The target is a STAS/SEC14 domain-containing protein from Pontibacter: MKKELRNCDDEVYFTVETDAQNGWIRGCWYGIVPIEQIKSASLLYVDCLQRSPYTKILSDIRYLKSSFLDANDWLERVCLAPAVQAGLTSFAYLIPEDFTDKLAVEDFCRRAQGSFRVHIYDNEDDAVEWLKGCK

The starting design is a 90-residue minibinder: SEEDEELLEELLEAAEDDEDDYLVAALMFKNFLKIKGDPEERAKRRRKAARKQLEKLLKKKGKKNKKFGKALERIIEMIEEDEEEVEEQQ

Here is the predicted structure of the unmutated complex.
Amino acid sequence: MKKELRNCDDEVYFTVETDAQNGWIRGCWYGIVPIEQIKSASLLYVDCLQRSPYTKILSDIRYLKSSFLDANDWLERVCLAPAVQAGLTSFAYLIPEDFTDKLAVEDFCRRAQGSFRVHIYDNEDDAVEWLKGCK
Amino acid sequence: SEEDEELLEELLEAAEDDEDDYLVAALMFKNFLKIKGDPEERAKRRRKAARKQLEKLLKKKGKKNKKFGKALERIIEMIEEDEEEVEEQQ
Repeated sequence: MKKELRNCDDEVYFTVETDAQNGWIRGCWYGIVPIEQIKSASLLYVDCLQRSPYTKILSDIRYLKSSFLDANDWLERVCLAPAVQAGLTSFAYLIPEDFTDKLAVEDFCRRAQGSFRVHIYDNEDDAVEWLKGCK
Repeated sequence: SEEDEELLEELLEAAEDDEDDYLVAALMFKNFLKIKGDPEERAKRRRKAARKQLEKLLKKKGKKNKKFGKALERIIEMIEEDEEEVEEQQ
């Protein structure tokens, strides 16, 4: 199953799909994404966890051009517990090699401690290898 | 069920006014509805976790907002009833 979210200019800023071959949920982010759109996309992640048997997320932010640091408080307060209860155990970020928004990713990792594992990779093969090894 | 859908709709409507607590409750209720009646051990653990989380939310927020507290109590009761029904079938 694949879904996408579009901004007011009809541009895709987030896609989510189930990867039945690998057994996880893949999300991809594109462009400049204001906080309200980050919230909508994150709720869609939770919806996918609720509708599928998968416990793993591959979150591809290689094409994200804005920070999500300001959204992390809301993500922690609203999404983390429901996501864990829906089955989330393993979350991989796929970042570009020249990644500059380390504060947002590190802050998210800190908030997720004790809830699910979060790992960060700058190439897809390493992210895939890690997720395949998770139970 | 129609009762389940009405409660979920009520929670989502309340969440529109920047009430993050209602949104959390709605998400937790949706999680429960996914596994309602499921006897597997994973589902049992998920029901228990959801109930405990909602009890914490009730304790923290239910006294300040009576309508919210009643909604949480209703969801918790539904989970407890499901836990009892599943155990009787085993």

The site is mostly helical. The binder's second helix lays L23, V24, L27 and M28 across the target's hydrophobic L43, V78 and P82. At one end, binder D20 meets target W74 and R77; at the other, binder K30, N31 and K34 reach target D47, Q50 and S52. The binder's third helix passes target Q85. All structures and outcomes here are model predictions, untested by experiment.

Each round makes swaps in the parent, the best design so far.

## Round 1: positions 23, 32, 53

With L to K at position 23, F to L at 32 and Q to N at 53, predicted binding is worse than the parent's. The variant finds no reliable pose. Binder F32 and Q53 make little or no contact, so my suspect is the charge replacing L23 against the target's nonpolar L43 and V78.

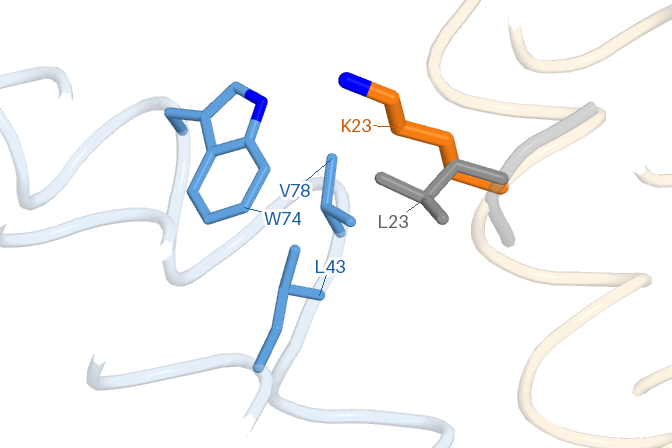
L to K at 23, old side chain gray and new orange, with target L43, W74 and V78 in blue. Only one of the repeated predictions is pictured each time, with dashes for its possible hydrogen bonds; a bond that most other predictions lack is treated as absent in the text.

## Round 2: positions 27, 31, 46

With L to P at position 27, N to F at 31 and R to K at 46, the modelled association deteriorates sharply. Docking becomes uncertain. Proline may distort the helix where L27 covers target L43 and P82, and phenylalanine cannot reproduce N31's side-chain hydrogen bonds.

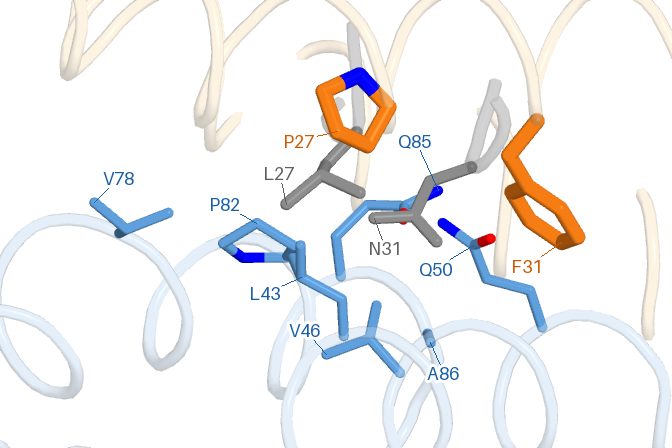
L to P at 27 and N to F at 31, near target L43, Q50, P82 and Q85.

## Round 3: position 53

Q to A at position 53 gives a binder predicted to be on par with the parent. The glutamine only grazes target A81, so alanine presumably gives up little. The parent stays.

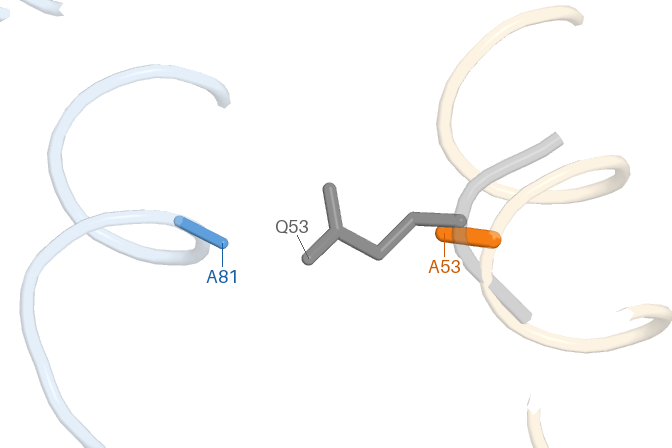
Q to A at 53, beside target A81.

## Round 4: positions 20, 28

For D to Q at position 20 with M to Q at 28, computed affinity declines steeply. No convincing complex forms. One swap removes the charge pairing with target R77, the other puts a polar amide against target P82; either could be responsible.

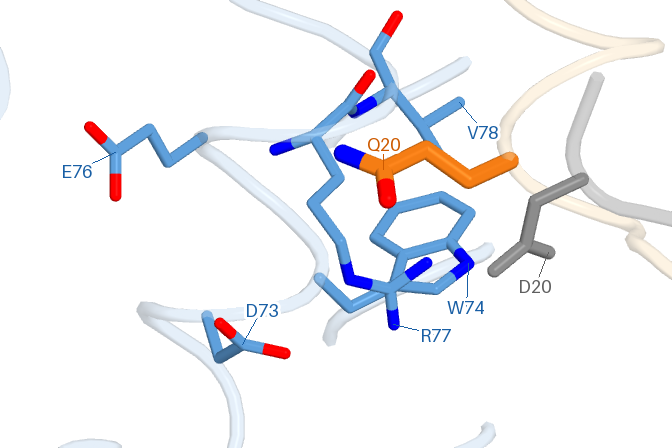
D to Q at 20, overlaid on the parent's pose, near target W74, R77 and V78.

## Round 5: positions 23, 24

Swapping L to Y at position 23 and V to I at 24 is expected to make binding much looser. Both original side chains rest on target V78. Their replacements may fit poorly together, but without a dependable pose the cause is unclear.

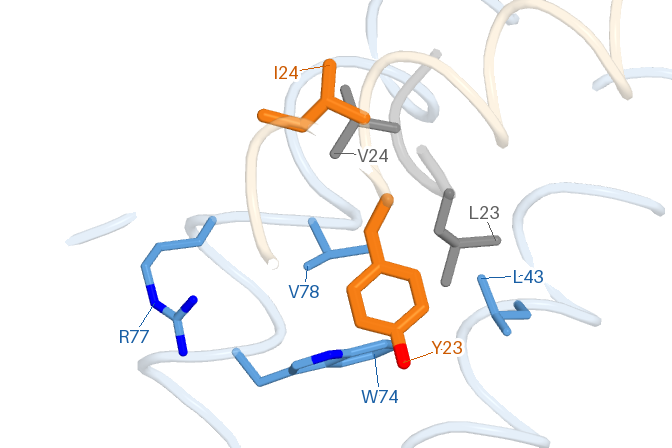
L to Y at 23 and V to I at 24, near target L43, W74 and V78.

## Round 6: positions 31, 50

The variant with N to L at position 31 and A to Y at 50 binds far worse in the model. Its placement is unresolved. Leucine forfeits N31's hydrogen bonds to target Q50 and the P82 backbone, while tyrosine may crowd target Q85.

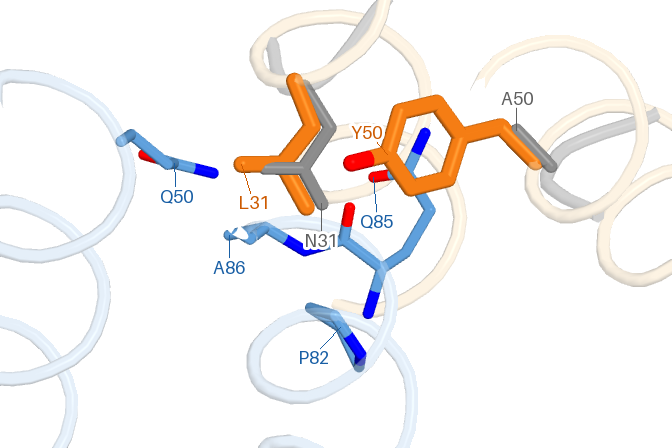
N to L at 31 and A to Y at 50, overlaid on the parent's pose, near target Q50 and Q85.

## Round 7: position 46

With R to Q at position 46, the predicted association seems to hold. A backbone hydrogen bond to target Q85 gives way to packing against Q85 and A86, while binder N31 loses its hydrogen bonds. The exchange looks even, and the parent stays.

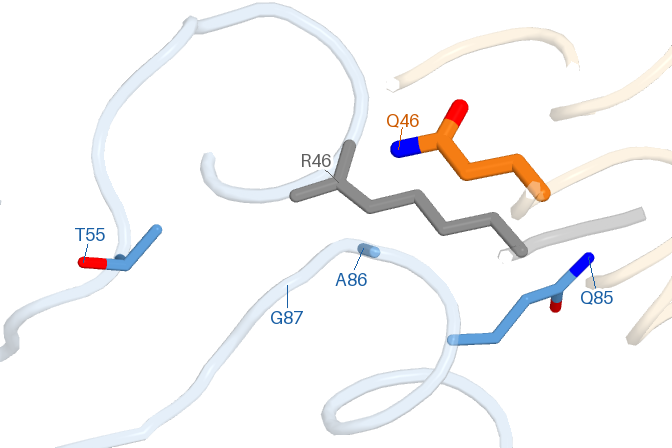
R to Q at 46, near target Q85, A86 and G87.

## Round 8: positions 23, 24, 28

L to W at position 23, V to I at 24 and M to Y at 28 leave predicted binding level with the parent's. Binder W23 trades target V78 for W74, and Y28 adds target A81, but binder K30 loses its salt bridge to target D47. So round 5 probably reflects neither I24 alone nor simple bulk at 23. The parent stays.

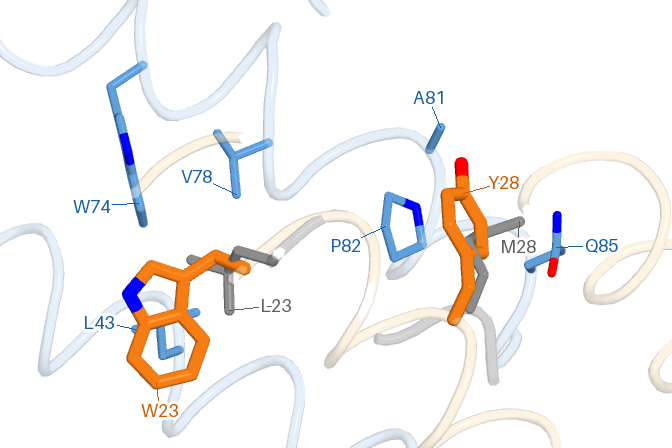
L to W at 23 and M to Y at 28, near target L43, W74, A81 and P82.

## Round 9: position 20

For D to H at position 20, computed affinity declines. The pose becomes unreliable. Aspartate accepts a hydrogen bond from target W74 and pairs with R77; histidine lacks the negative charge, which this lone swap suggests is valuable.

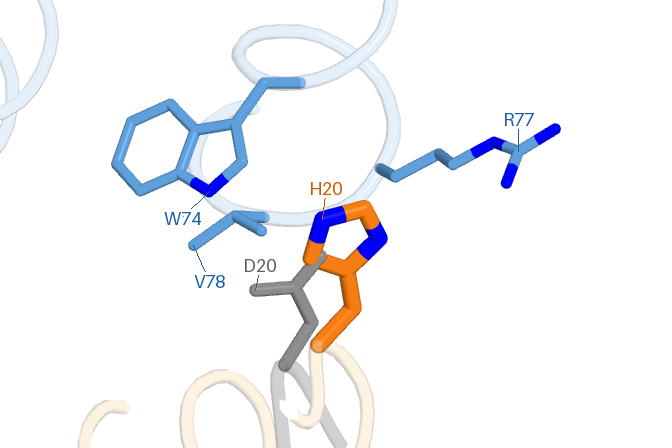
D to H at 20, near target W74, R77 and V78.

## Round 10: positions 28, 34, 46

Swapping M to L at position 28, K to R at 34 and R to Q at 46 is expected to tighten binding. Binder L28 keeps methionine's packing, R34 keeps the bond to target Q50's backbone but not S52's, and Q46 bonds to target A86's backbone. The unchanged binder R42 now engages target S52, P53 and A86, perhaps explaining the gain. Q46 alone was neutral, and no single swap earns the credit. This becomes the parent.

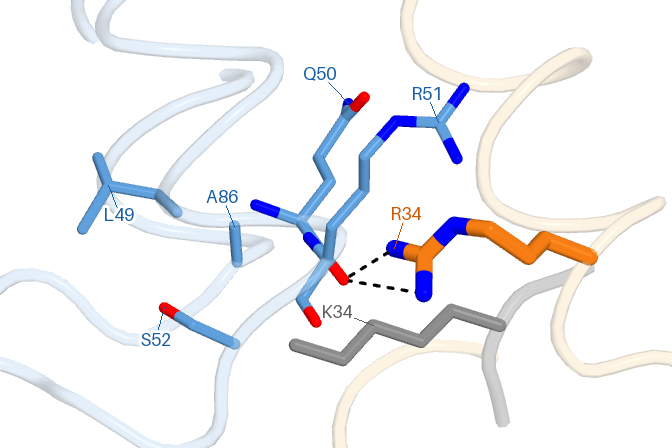
K to R at 34, near target Q50, R51 and S52.

## Round 11: positions 14, 28

With A to G at position 14 and L to I at 28, the model has the variant binding better than the parent. Position 14 makes no lasting contact, and I28 touches target P82 and Q85 as leucine does. Binder V24 newly reaches target P82, but the contacts explain little. Both swaps carry forward.

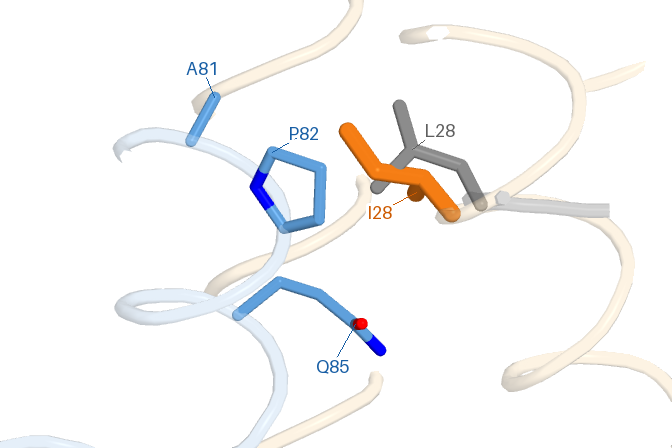
L to I at 28, near target A81, P82 and Q85.

## Round 12: positions 42, 46

With R to Y at position 42 and Q to L at 46, the modelled association seems to hold. Tyrosine loses arginine's hydrogen bonds to the target backbone around S52, while leucine still leans on target A86. Those bonds look dispensable here, tempering my reading of round 10. The parent stays.

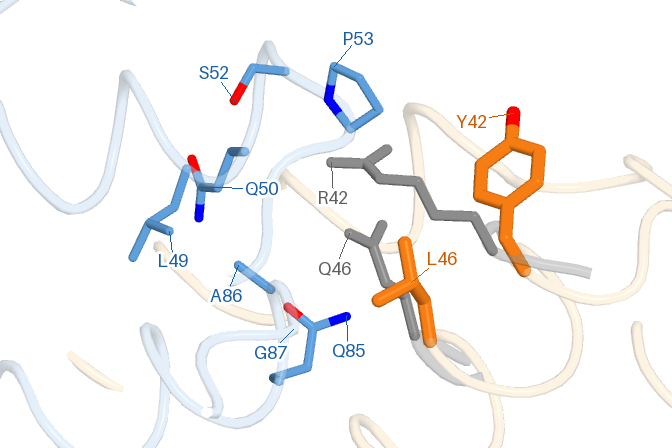
R to Y at 42 and Q to L at 46, near target S52, P53 and A86.

## Round 13: positions 20, 24, 46

D to Q at position 20, V to W at 24 and Q to H at 46 give a binder predicted to be far looser. It has no settled pose. Again the acid facing target R77 is gone, and tryptophan may overfill valine's space against target V78 and P82.

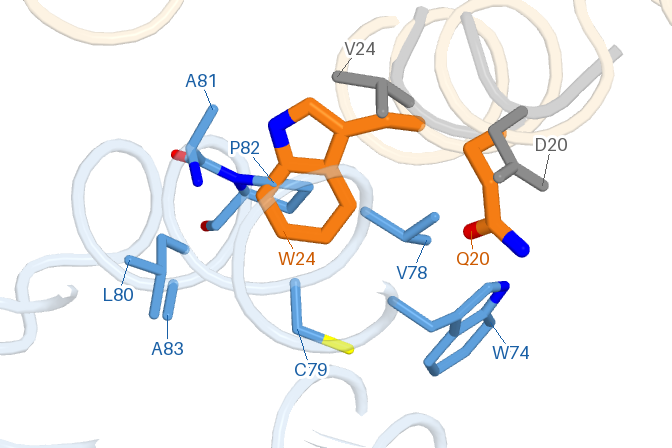
D to Q at 20 and V to W at 24, overlaid on the parent's pose, near target W74, V78 and P82.

## Round 14: position 49

For A to V at position 49, computed affinity improves greatly. Both residues sit against target Q85, but valine offers more nonpolar surface and may seat the helices better: binder I28 gains a backbone hydrogen bond with target Q85, and binder Q53 bonds to target A81's backbone, though some other contacts lapse. This becomes the parent.

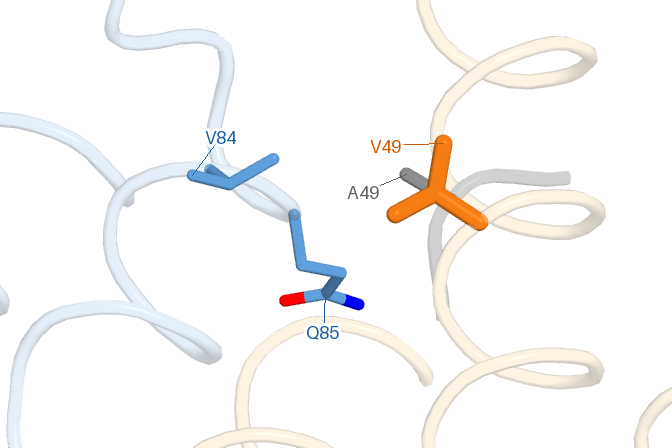
A to V at 49, beside target V84 and Q85.

## Round 15: position 50

Taken alone, A to V at position 50 is expected to loosen binding greatly. Alanine nestles against target Q85, whereas valine only brushes it, and binder I28 loses its P82 packing and Q85 hydrogen bond. I infer that the extra bulk shifts the binder.

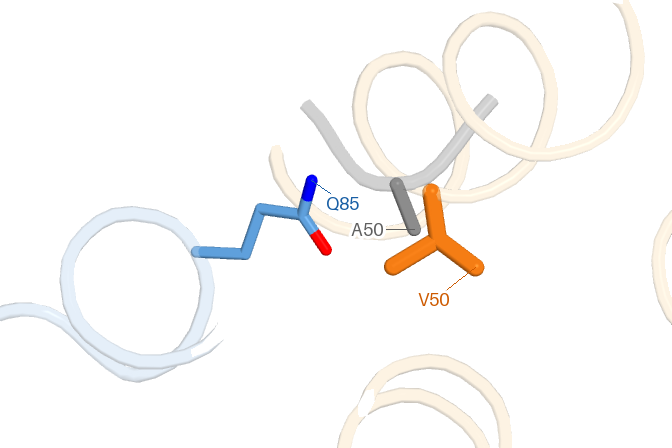
A to V at 50, beside target Q85.

## Round 16: position 49

With V to H at position 49, the variant binds far worse in the model. Histidine still touches target Q85, but the hydrogen bonds gained in round 14 by binder I28 and Q53 vanish. A larger polar ring apparently cannot replace valine's compact fit.

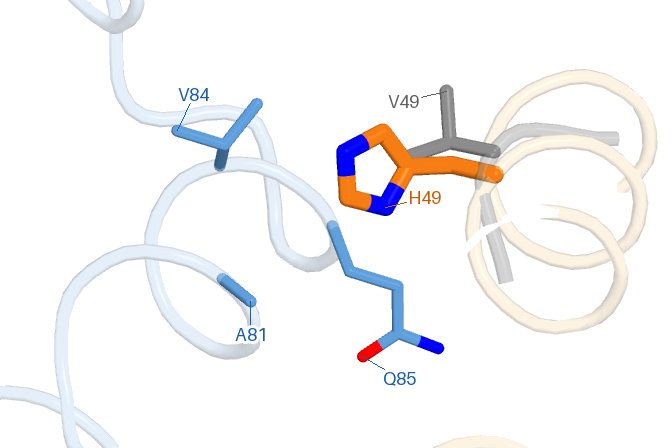
V to H at 49, near target A81, V84 and Q85.

## Round 17: positions 28, 50, 61

With I to L at position 28, A to G at 50 and K to E at 61, the predicted association seems to hold. Binder L28 reproduces isoleucine's contacts, G50 keeps only a light touch on target Q85, and position 61 stays off the interface. The parent stays.

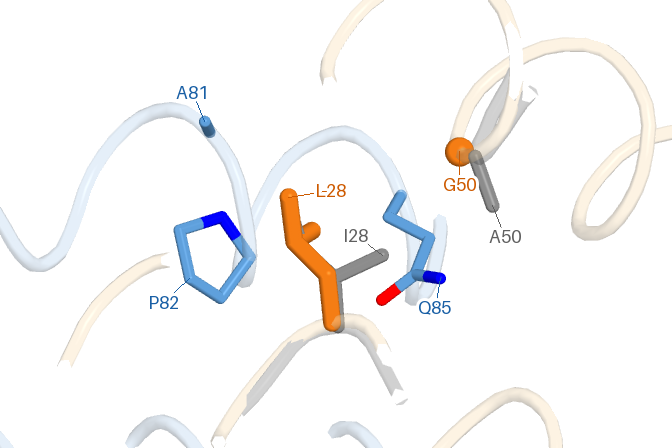
I to L at 28 and A to G at 50, near target A81, P82 and Q85.

## What the target wants

The best design comes from round 14 and is predicted to bind far better than the start: SEEDEELLEELLEGAEDDEDDYLVAALIFKNFLRIKGDPEERAKRQRKVARKQLEKLLKKKGKKNKKFGKALERIIEMIEEDEEEVEEQQ

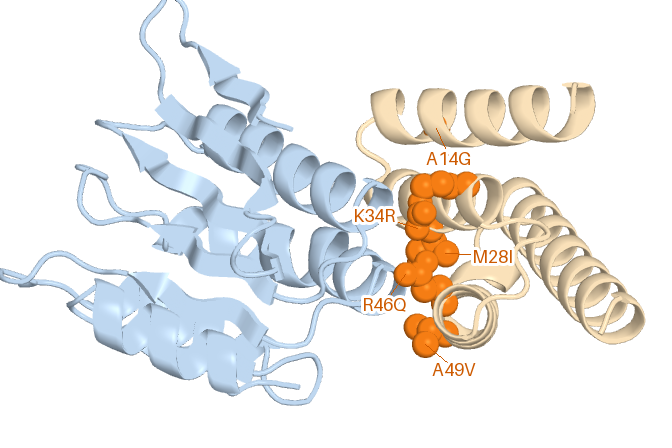
The final complex, target pale blue and binder pale orange, with side chains changed from the start as orange spheres.

The design carries G14, I28, R34, Q46 and V49. The predictions favor an acid at binder position 20, facing target W74 and R77, followed by hydrophobic side chains at 23, 24, 27 and 28 over target L43, V78 and P82. Leucine and isoleucine both serve at 28. Against target Q85, they favor valine at 49 and alanine or glycine at 50. Binder K30 pairs with target D47 and R34 bonds to target Q50's backbone, while 42 and 46 appear more forgiving.

The clearest things to avoid, from single swaps, are histidine at 20 or 49 and valine at 50. Combined swaps also argue, less firmly, against lysine or tyrosine at 23, tryptophan at 24, proline at 27, glutamine at 20 or 28, and replacing the polar N31 with a hydrophobic residue.